Student: The target is a bacterial thioesterase: MVIIKQLFTHTQTVTSEFIDHNNHMHDANYNIIFSDVVNRFNYSHGLSLKERENLAYTLFTLEEHTTYLSELSLGDVFTVTLYIYDYDYKRLHLFLTLTKEDGTLASTNEVMMMGINQHTRRSDAFPESFSTQIAHYYKNQSTITWPEQLGHKIAIPHKGALK

The starting nanobody, numbered sequentially along its chain, is: EVQLVESGGGTVQPGGSLRLSCEVSGTISRDELMGWDRQAPGKQRELVATIAQVGLPFYADSVKGRFAISRDKDKNTVYLEMNNLKPEDTAVYYCDVLQVSSRSFELQLSWGQGTQVTVSS

Computed backbone of the complex, before any changes:
Amino acid sequence: MVIIKQLFTHTQTVTSEFIDHNNHMHDANYNIIFSDVVNRFNYSHGLSLKERENLAYTLFTLEEHTTYLSELSLGDVFTVTLYIYDYDYKRLHLFLTLTKEDGTLASTNEVMMMGINQHTRRSDAFPESFSTQIAHYYKNQSTITWPEQLGHKIAIPHKGALK
Amino acid sequence: EVQLVESGGGTVQPGGSLRLSCEVSGTISRDELMGWDRQAPGKQRELVATIAQVGLPFYADSVKGRFAISRDKDKNTVYLEMNNLKPEDTAVYYCDVLQVSSRSFELQLSWGQGTQVTVSS
């Protein structure tokens, strides 16, 4: 008997539309891909565009942090995996990995999102369906040893600060 | 540091139509909620409509079915098409944007100087 934990993933091949003049994926395209995966996760977990319209509710991205660890070239196959790092009643803290077919960690994306009530124009609790579904995903997602890129503060290394 | 400039107000007869425009410039966060408020003389300012960046609208009950909010996907421009105007729609209309402050992750609502809409009786 195999116990399979939940993973929200997207697998894709690098096509010519992602490639810059240097024959590798432009940094802006990493973020487009990550944003698409985040949108698909939220859409499938109780905040589709129709559900947002019916609820007069949306999400704001408060901040993002992206790392670029390895190049992607035309024809490379990669997988984006979404993890919930933490959440509360109105905020969602996501961590996404982008891995090459050989398992190389090529990029990461860390995102903070907050729920917004369109009528009141204030932050507001997640709708019940969304709250329930993200809690379920968080409880059942595959475990990961968080890579050092999670919570990494951008800084120039100085003497005594090196890892 | 965000600037909002409304235009398109004017005087119309009952049953008439107007289209308001709002050009938003300056620093705008990745996600924002744009909209329109109005204030009639002697009354409190009230929400008219909002539109999320992905084009999802919300309308106050008093204007639903008569007004349509939209945005230009290539610009930070928002429109309010007002149809079947009534004397009670007479007000100053304000364009606004809700966004996240770049310094504090707090929500910030900004608005322009407004444009007058008068529905003659």

Tutor: All structures and outcomes here are computed predictions, untested by experiment.

Student: What does the binder replacement p.Ala52Thr do in CDR2?

Tutor: The predicted effect is positive, and this design becomes the reference. Alanine only grazes target Thr58 and Gln118, whereas threonine packs against Thr58. The larger side chain probably fills a small gap, although binder Asp31 loses a hydrogen bond to target Thr61.

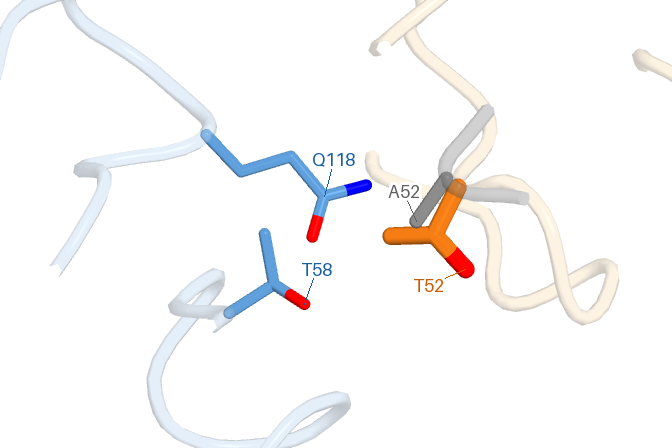
p.Ala52Thr beside target Thr58 and Gln118, with the old side chain gray, the new one orange and target residues blue. In every panel, a dashed line is a polar contact in that particular model; the text counts only contacts that most of the models share.

Student: And p.Leu33Thr, in CDR1?

Tutor: It ranks far worse. Leucine rests against target Gln118 and Arg121; threonine instead hydrogen-bonds to Gln118 and the Arg121 backbone. Those bonds apparently cannot make up for the lost nonpolar packing, and binder Thr50 also loses its own bond to Gln118.

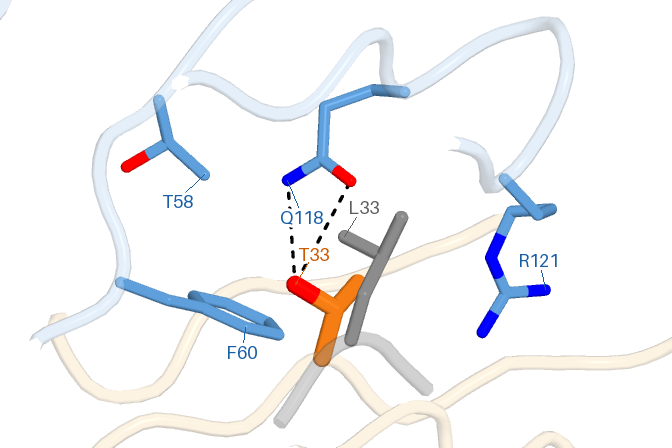
p.Leu33Thr with target Thr58, Phe60, Gln118 and Arg121.

Student: What about p.Asp31Thr, p.Leu56Arg and p.Phe105Tyr, one in each CDR?

Tutor: The modelled interaction gets much weaker. Binder Thr31 keeps the aspartate's contacts. Arg56 leaves target Leu49 for Arg52 and Glu53, adding hydrogen bonds to Tyr57, Thr58 and Gln118, while binder Tyr105 hydrogen-bonds to target Glu63. Burying polar groups may cost more than these bonds return, but no single replacement can be blamed.

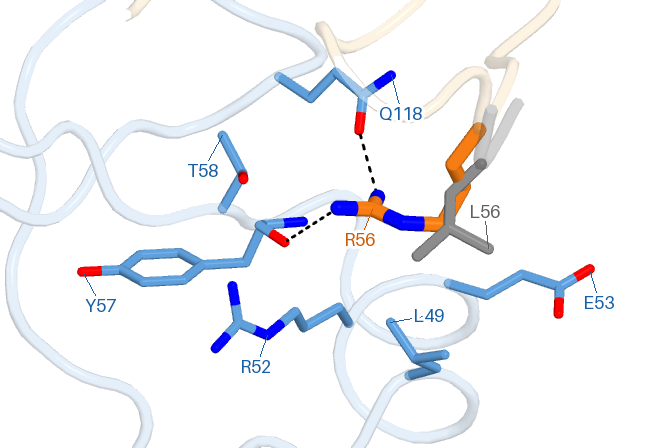
p.Leu56Arg with target Leu49, Arg52, Glu53, Tyr57, Thr58 and Gln118.

Student: How does p.Ile51Tyr fare in CDR2?

Tutor: It is predicted to be very harmful, leaving no reliable binding pose. Isoleucine hardly reaches target Gln118, so its contacts don't explain this. It may support the loop from within, where a tyrosine ring would fit poorly.

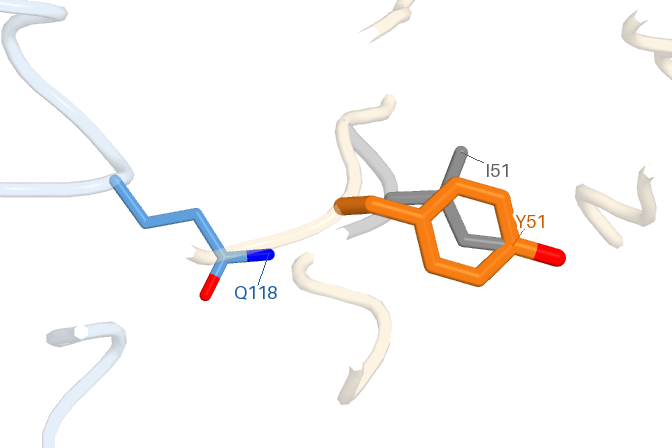
p.Ile51Tyr near target Gln118, overlaid on the reference pose.

Student: Next come p.Arg30Gln in CDR1, p.Leu56Ala in CDR2 and p.Leu98Met in CDR3.

Tutor: Together they rank worse. Neutral Gln30 loses the arginine's salt bridge to target Glu64 and its packing on Thr61. Binder Ala56 trades target Leu49 for Glu53, while binder Met98 keeps target Phe60 and Arg121 and adds Ile116. The missing charge pair is a plausible cause, though it isn't isolated.

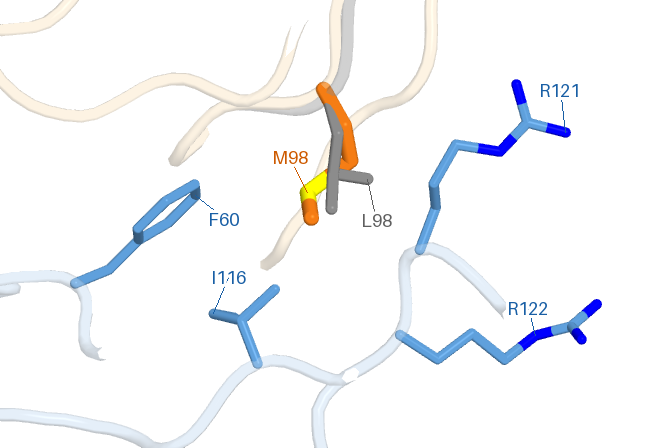
p.Leu98Met with target Phe60, Ile116, Arg121 and Arg122.

Student: What happens with p.Asp31Gly in CDR1?

Tutor: It is predicted to be harmless but no gain, so the reference stays. Aspartate lies against target Phe60 and hydrogen-bonds to the Thr61 backbone; glycine scarcely meets either. Those contacts seem dispensable, or glycine's flexibility compensates.

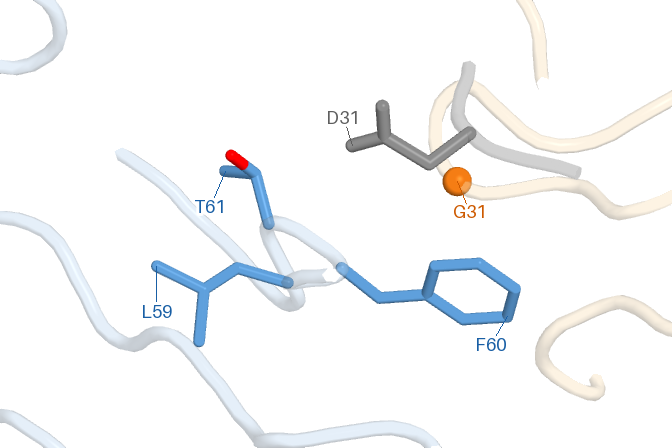
p.Asp31Gly with target Leu59, Phe60 and Thr61.

Student: And p.Thr52Arg in CDR2, with p.Gln99Ile and p.Leu107Pro in CDR3?

Tutor: The predicted effect is strongly negative. The binder's new arginine hydrogen-bonds to target Thr58 and the Leu59 backbone, but sits near the target's own Arg52, which may repel it. Binder Leu56 loses target Leu49 and Gln118. Binder Pro107 gives up target Phe60 and Arg122 and may distort its loop, while position 99 has little contact either way. The causes can't be separated.

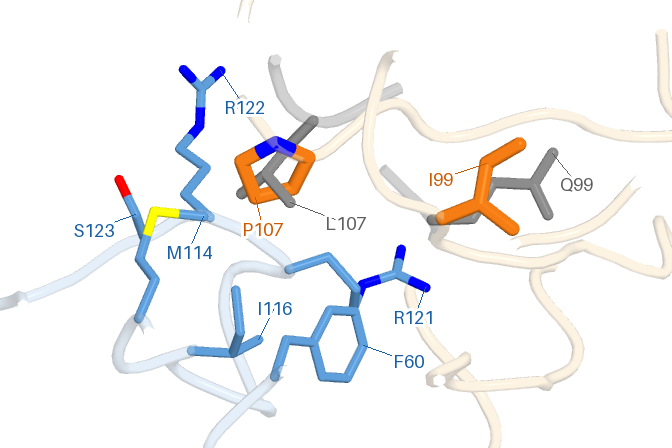
p.Leu107Pro and p.Gln99Ile with target Phe60, Met114, Ile116 and Arg121 to Ser123.

Student: What does p.Asp96Tyr do, at the base of CDR3?

Tutor: The modelled interaction weakens. Aspartate forms a salt bridge with target Arg121, which tyrosine merely packs against. That arginine appears to prefer an opposite charge here.

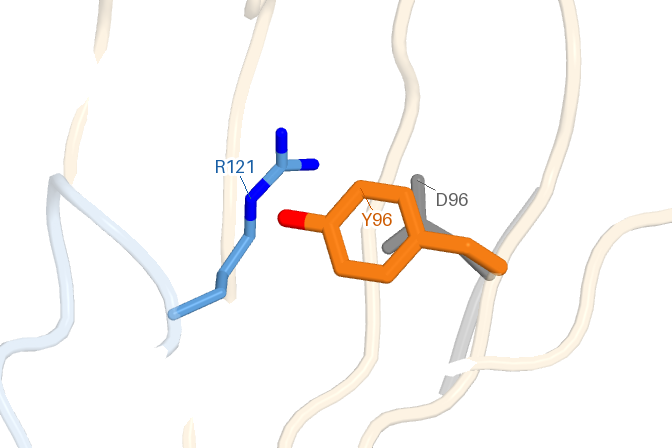
p.Asp96Tyr with target Arg121.

Student: Suppose p.Ile51Leu in CDR2 joins p.Leu98Ala and p.Leu107Ala in CDR3?

Tutor: That ranks far worse, with no dependable pose. In the reference, both CDR3 leucines cover target Phe60; Leu98 also meets Arg121, and Leu107 meets Met114, Ile116, Arg122 and Ser123. Two alanines could hollow out this patch, though the change at binder position 51 may also matter.

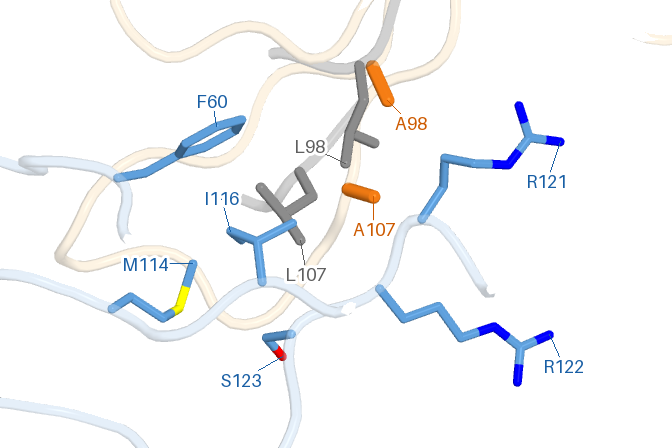
p.Leu107Ala and p.Leu98Ala overlaid on the reference pose, near target Phe60, Met114, Ile116 and Arg121.

Student: How about p.Leu33Tyr in CDR1, plus p.Val100Ser and p.Leu107Ile in CDR3?

Tutor: They are predicted to be very harmful, and the binder's placement becomes uncertain. Tyrosine might crowd target Gln118 and Arg121, and serine would offer less nonpolar surface than valine to target Phe60 and Leu62. Isoleucine reshapes another Phe60 partner. Without a pose, these remain guesses.

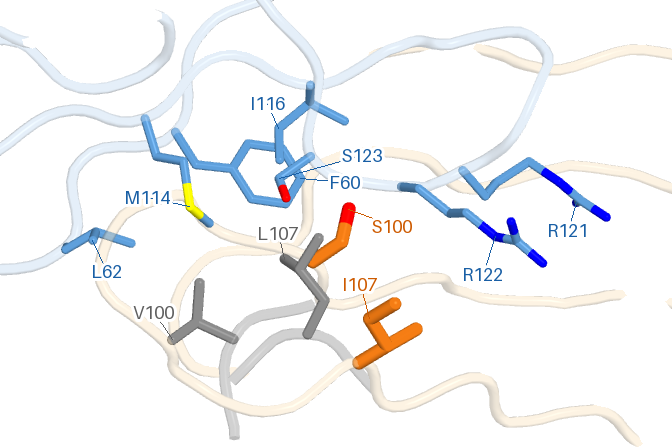
p.Leu107Ile and p.Val100Ser overlaid on the reference pose, near target Phe60, Leu62, Met114 and Ile116.

Student: Back in CDR1, what about p.Asp31Leu?

Tutor: Its predicted effect is severely negative, and no convincing pose emerges. Since glycine is tolerated, losing aspartate's contacts with target Phe60 and Thr61 is an unlikely explanation. A bulky nonpolar group may fit badly beside the polar Thr61 backbone.

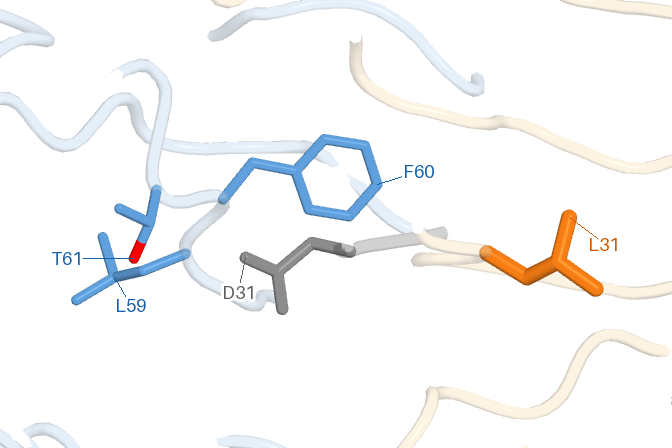
p.Asp31Leu overlaid on the reference pose, with target Leu59, Phe60 and Thr61.

Student: And p.Leu107Val alone, in CDR3?

Tutor: It ranks about level and isn't kept. The shorter valine stays on target Phe60 but lets go of Met114, Ile116, Arg122 and Ser123. This suggests Phe60 is the contact that counts most at this position.

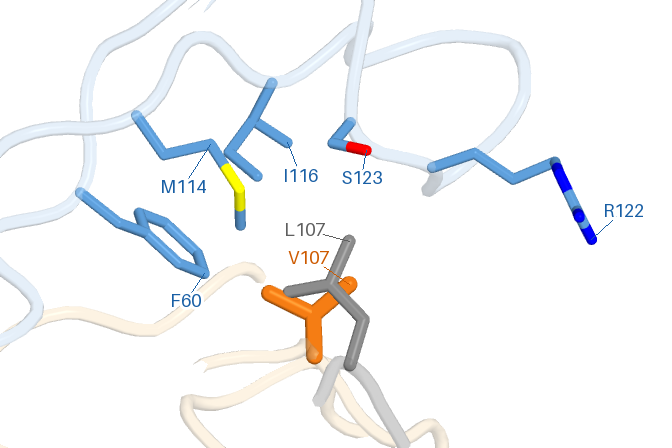
p.Leu107Val with target Phe60, Met114, Ile116, Arg122 and Ser123.

Student: What follows from p.Leu98Ala, p.Phe105Val and p.Leu109His, all in CDR3?

Tutor: The modelled interaction gets weaker. Binder Ala98 loses target Arg121 and only brushes Phe60, Val105 keeps target Leu62 but loses Glu63, and His109 meets target Arg121 as leucine does. Thinner packing probably outweighs a new salt bridge between binder Glu106 and target Lys90, though each replacement's share is unknown.

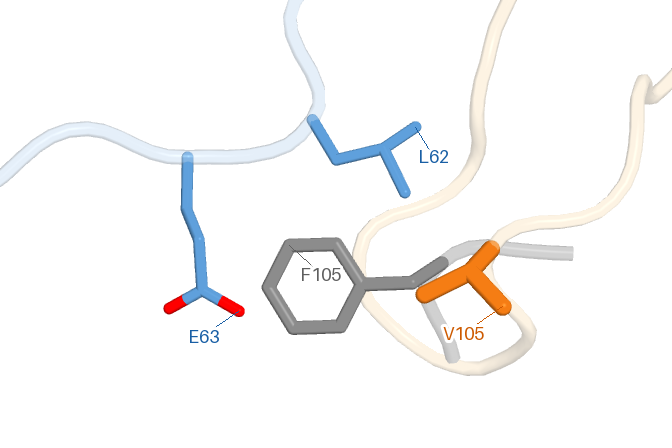
p.Phe105Val with target Leu62 and Glu63.

Student: Then p.Leu33Phe in CDR1, p.Pro57Ser in CDR2 and p.Leu98Met in CDR3?

Tutor: This combination ranks much worse. Binder Phe33 gains target Phe60 and Ile116, while binder Met98 loses Phe60, so the ring may be displacing its neighbour. Position 57 contacts little either way, but removing proline could loosen CDR2. None is isolated.

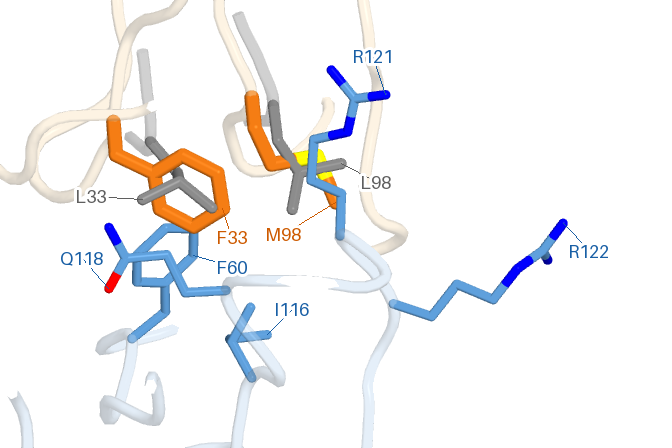
p.Leu33Phe and p.Leu98Met with target Phe60, Ile116, Gln118, Arg121 and Arg122.

Student: What about p.Arg30Lys in CDR1, with p.Val54Leu and p.Leu56Val in CDR2?

Tutor: The modelled interaction gets stronger, making this the new reference. Lysine preserves the salt bridge to target Glu64. Binder Leu54 packs on target Leu49, which valine only skims, and binder Val56 covers target Leu49, Arg52 and Glu53 while keeping its backbone bond to Gln118. Binder Asp31 also regains its bond to target Thr61, and Leu33 reaches Phe60. A closer fit against the target's helix may help, but the credit belongs to the set.

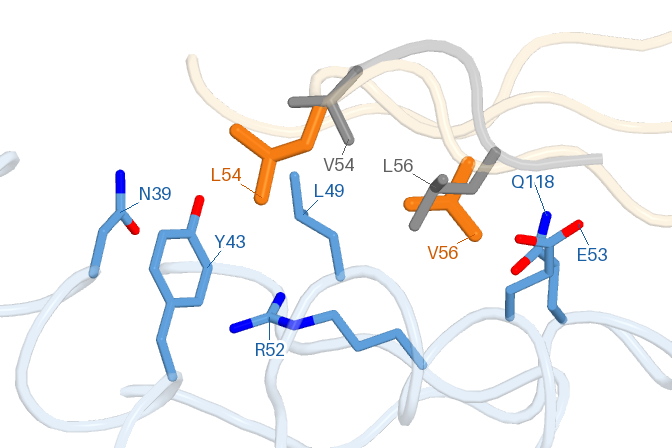
p.Leu56Val and p.Val54Leu with target Leu49, Arg52, Glu53 and Gln118.

Student: From there, how do p.Ile51Thr and p.Val56Glu in CDR2 fare with p.Leu107Ile in CDR3?

Tutor: The predicted effect is heavily negative. Binder Glu56 keeps target Leu49 but loses Arg52, Glu53 and the Gln118 bond, perhaps repelled by Glu53. Binder Ile107 swaps target Met114 for Ser123. Binder Thr51 makes no lasting contact and might support the loop less well. Any of them could contribute.

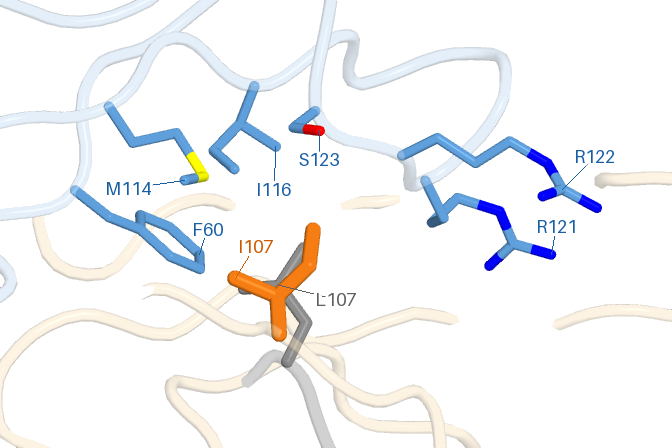
p.Leu107Ile with target Phe60, Met114, Ile116 and Arg121 to Ser123.

Student: And p.Glu32Val in CDR1?

Tutor: The modelled interaction is essentially unchanged, so the reference stands. Both side chains only graze target Phe60, which may be why the charge matters little. Binder Val56 loses its packing on target Leu49 and Arg52 without evident cost.

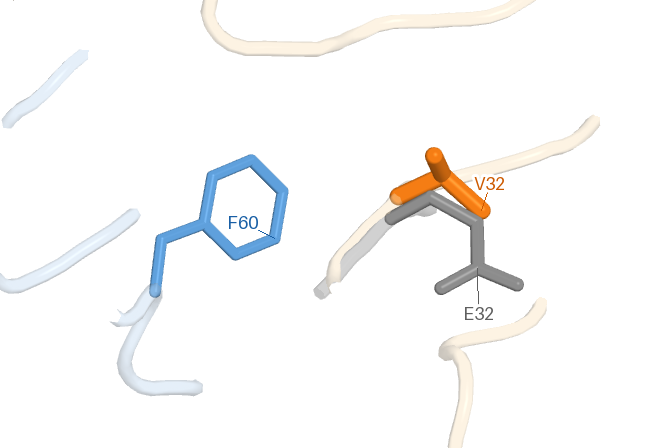
p.Glu32Val with target Phe60.

Student: What if p.Glu32Val comes with p.Ser29His in CDR1 and p.Phe58Ser in CDR2?

Tutor: That is predicted to be harmless, without displacing the reference. Binder positions 29 and 32 stay peripheral. Binder Ser58 loses the ring's packing on target Ala56 and His119, but keeps Gln118 and hydrogen-bonds to His119, which may compensate.

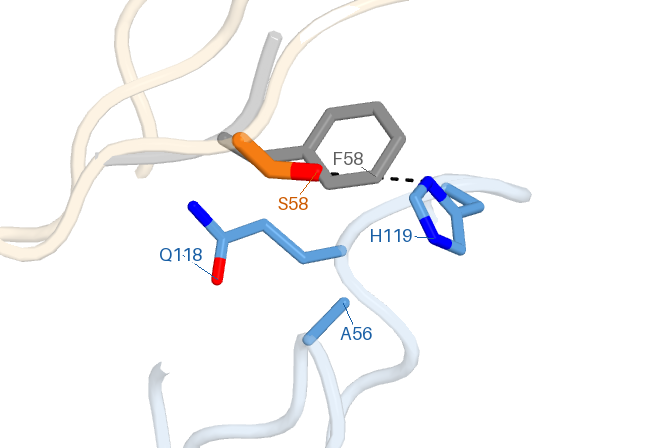
p.Phe58Ser with target Ala56, Gln118 and His119.

Student: Which design is best overall?

Tutor: The one carrying p.Arg30Lys, p.Ala52Thr, p.Val54Leu and p.Leu56Val. It ranks far better than the start and has a confidently predicted interface: EVQLVESGGGTVQPGGSLRLSCEVSGTISKDELMGWDRQAPGKQRELVATITQLGVPFYADSVKGRFAISRDKDKNTVYLEMNNLKPEDTAVYYCDVLQVSSRSFELQLSWGQGTQVTVSS

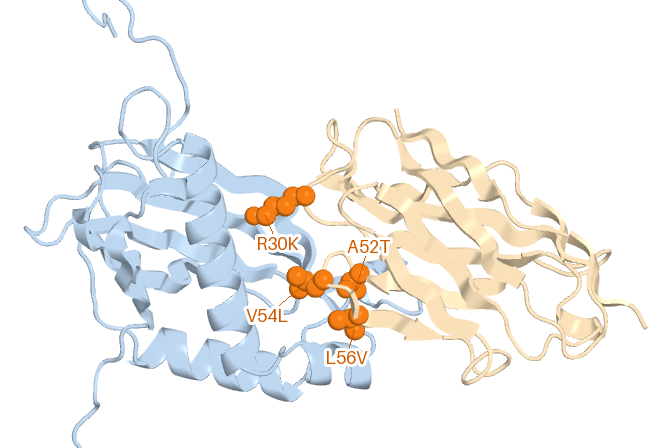
The final complex, with the target pale blue, the binder pale orange and side chains that differ from the start as orange spheres.

Student: So what does this target want from a binder?

Tutor: The predictions favor nonpolar packing around target Phe60 and Arg121, from leucines at binder positions 33 and 98 and leucine or valine at 107, with binder Val100 and Phe105 covering target Leu62. They favor complementary charges too: binder Asp96, accompanied by framework Asp37, against target Arg121, and probably a positive residue at binder position 30 facing target Glu64. In CDR2, the preference is for threonine at 52 against target Thr58, and aliphatic side chains at 54 and 56 near target Leu49.

Binder positions 29, 32 and 58 look more forgiving. The predictions disfavor threonine at 33, tyrosine at 51 or 96, and leucine at 31. On evidence from combined replacements only, they also disfavor rings at 33, charges at 52 or 56, and alanine at 98. Extra hydrogen bonds are no guarantee of a better predicted interaction, especially when they displace packing.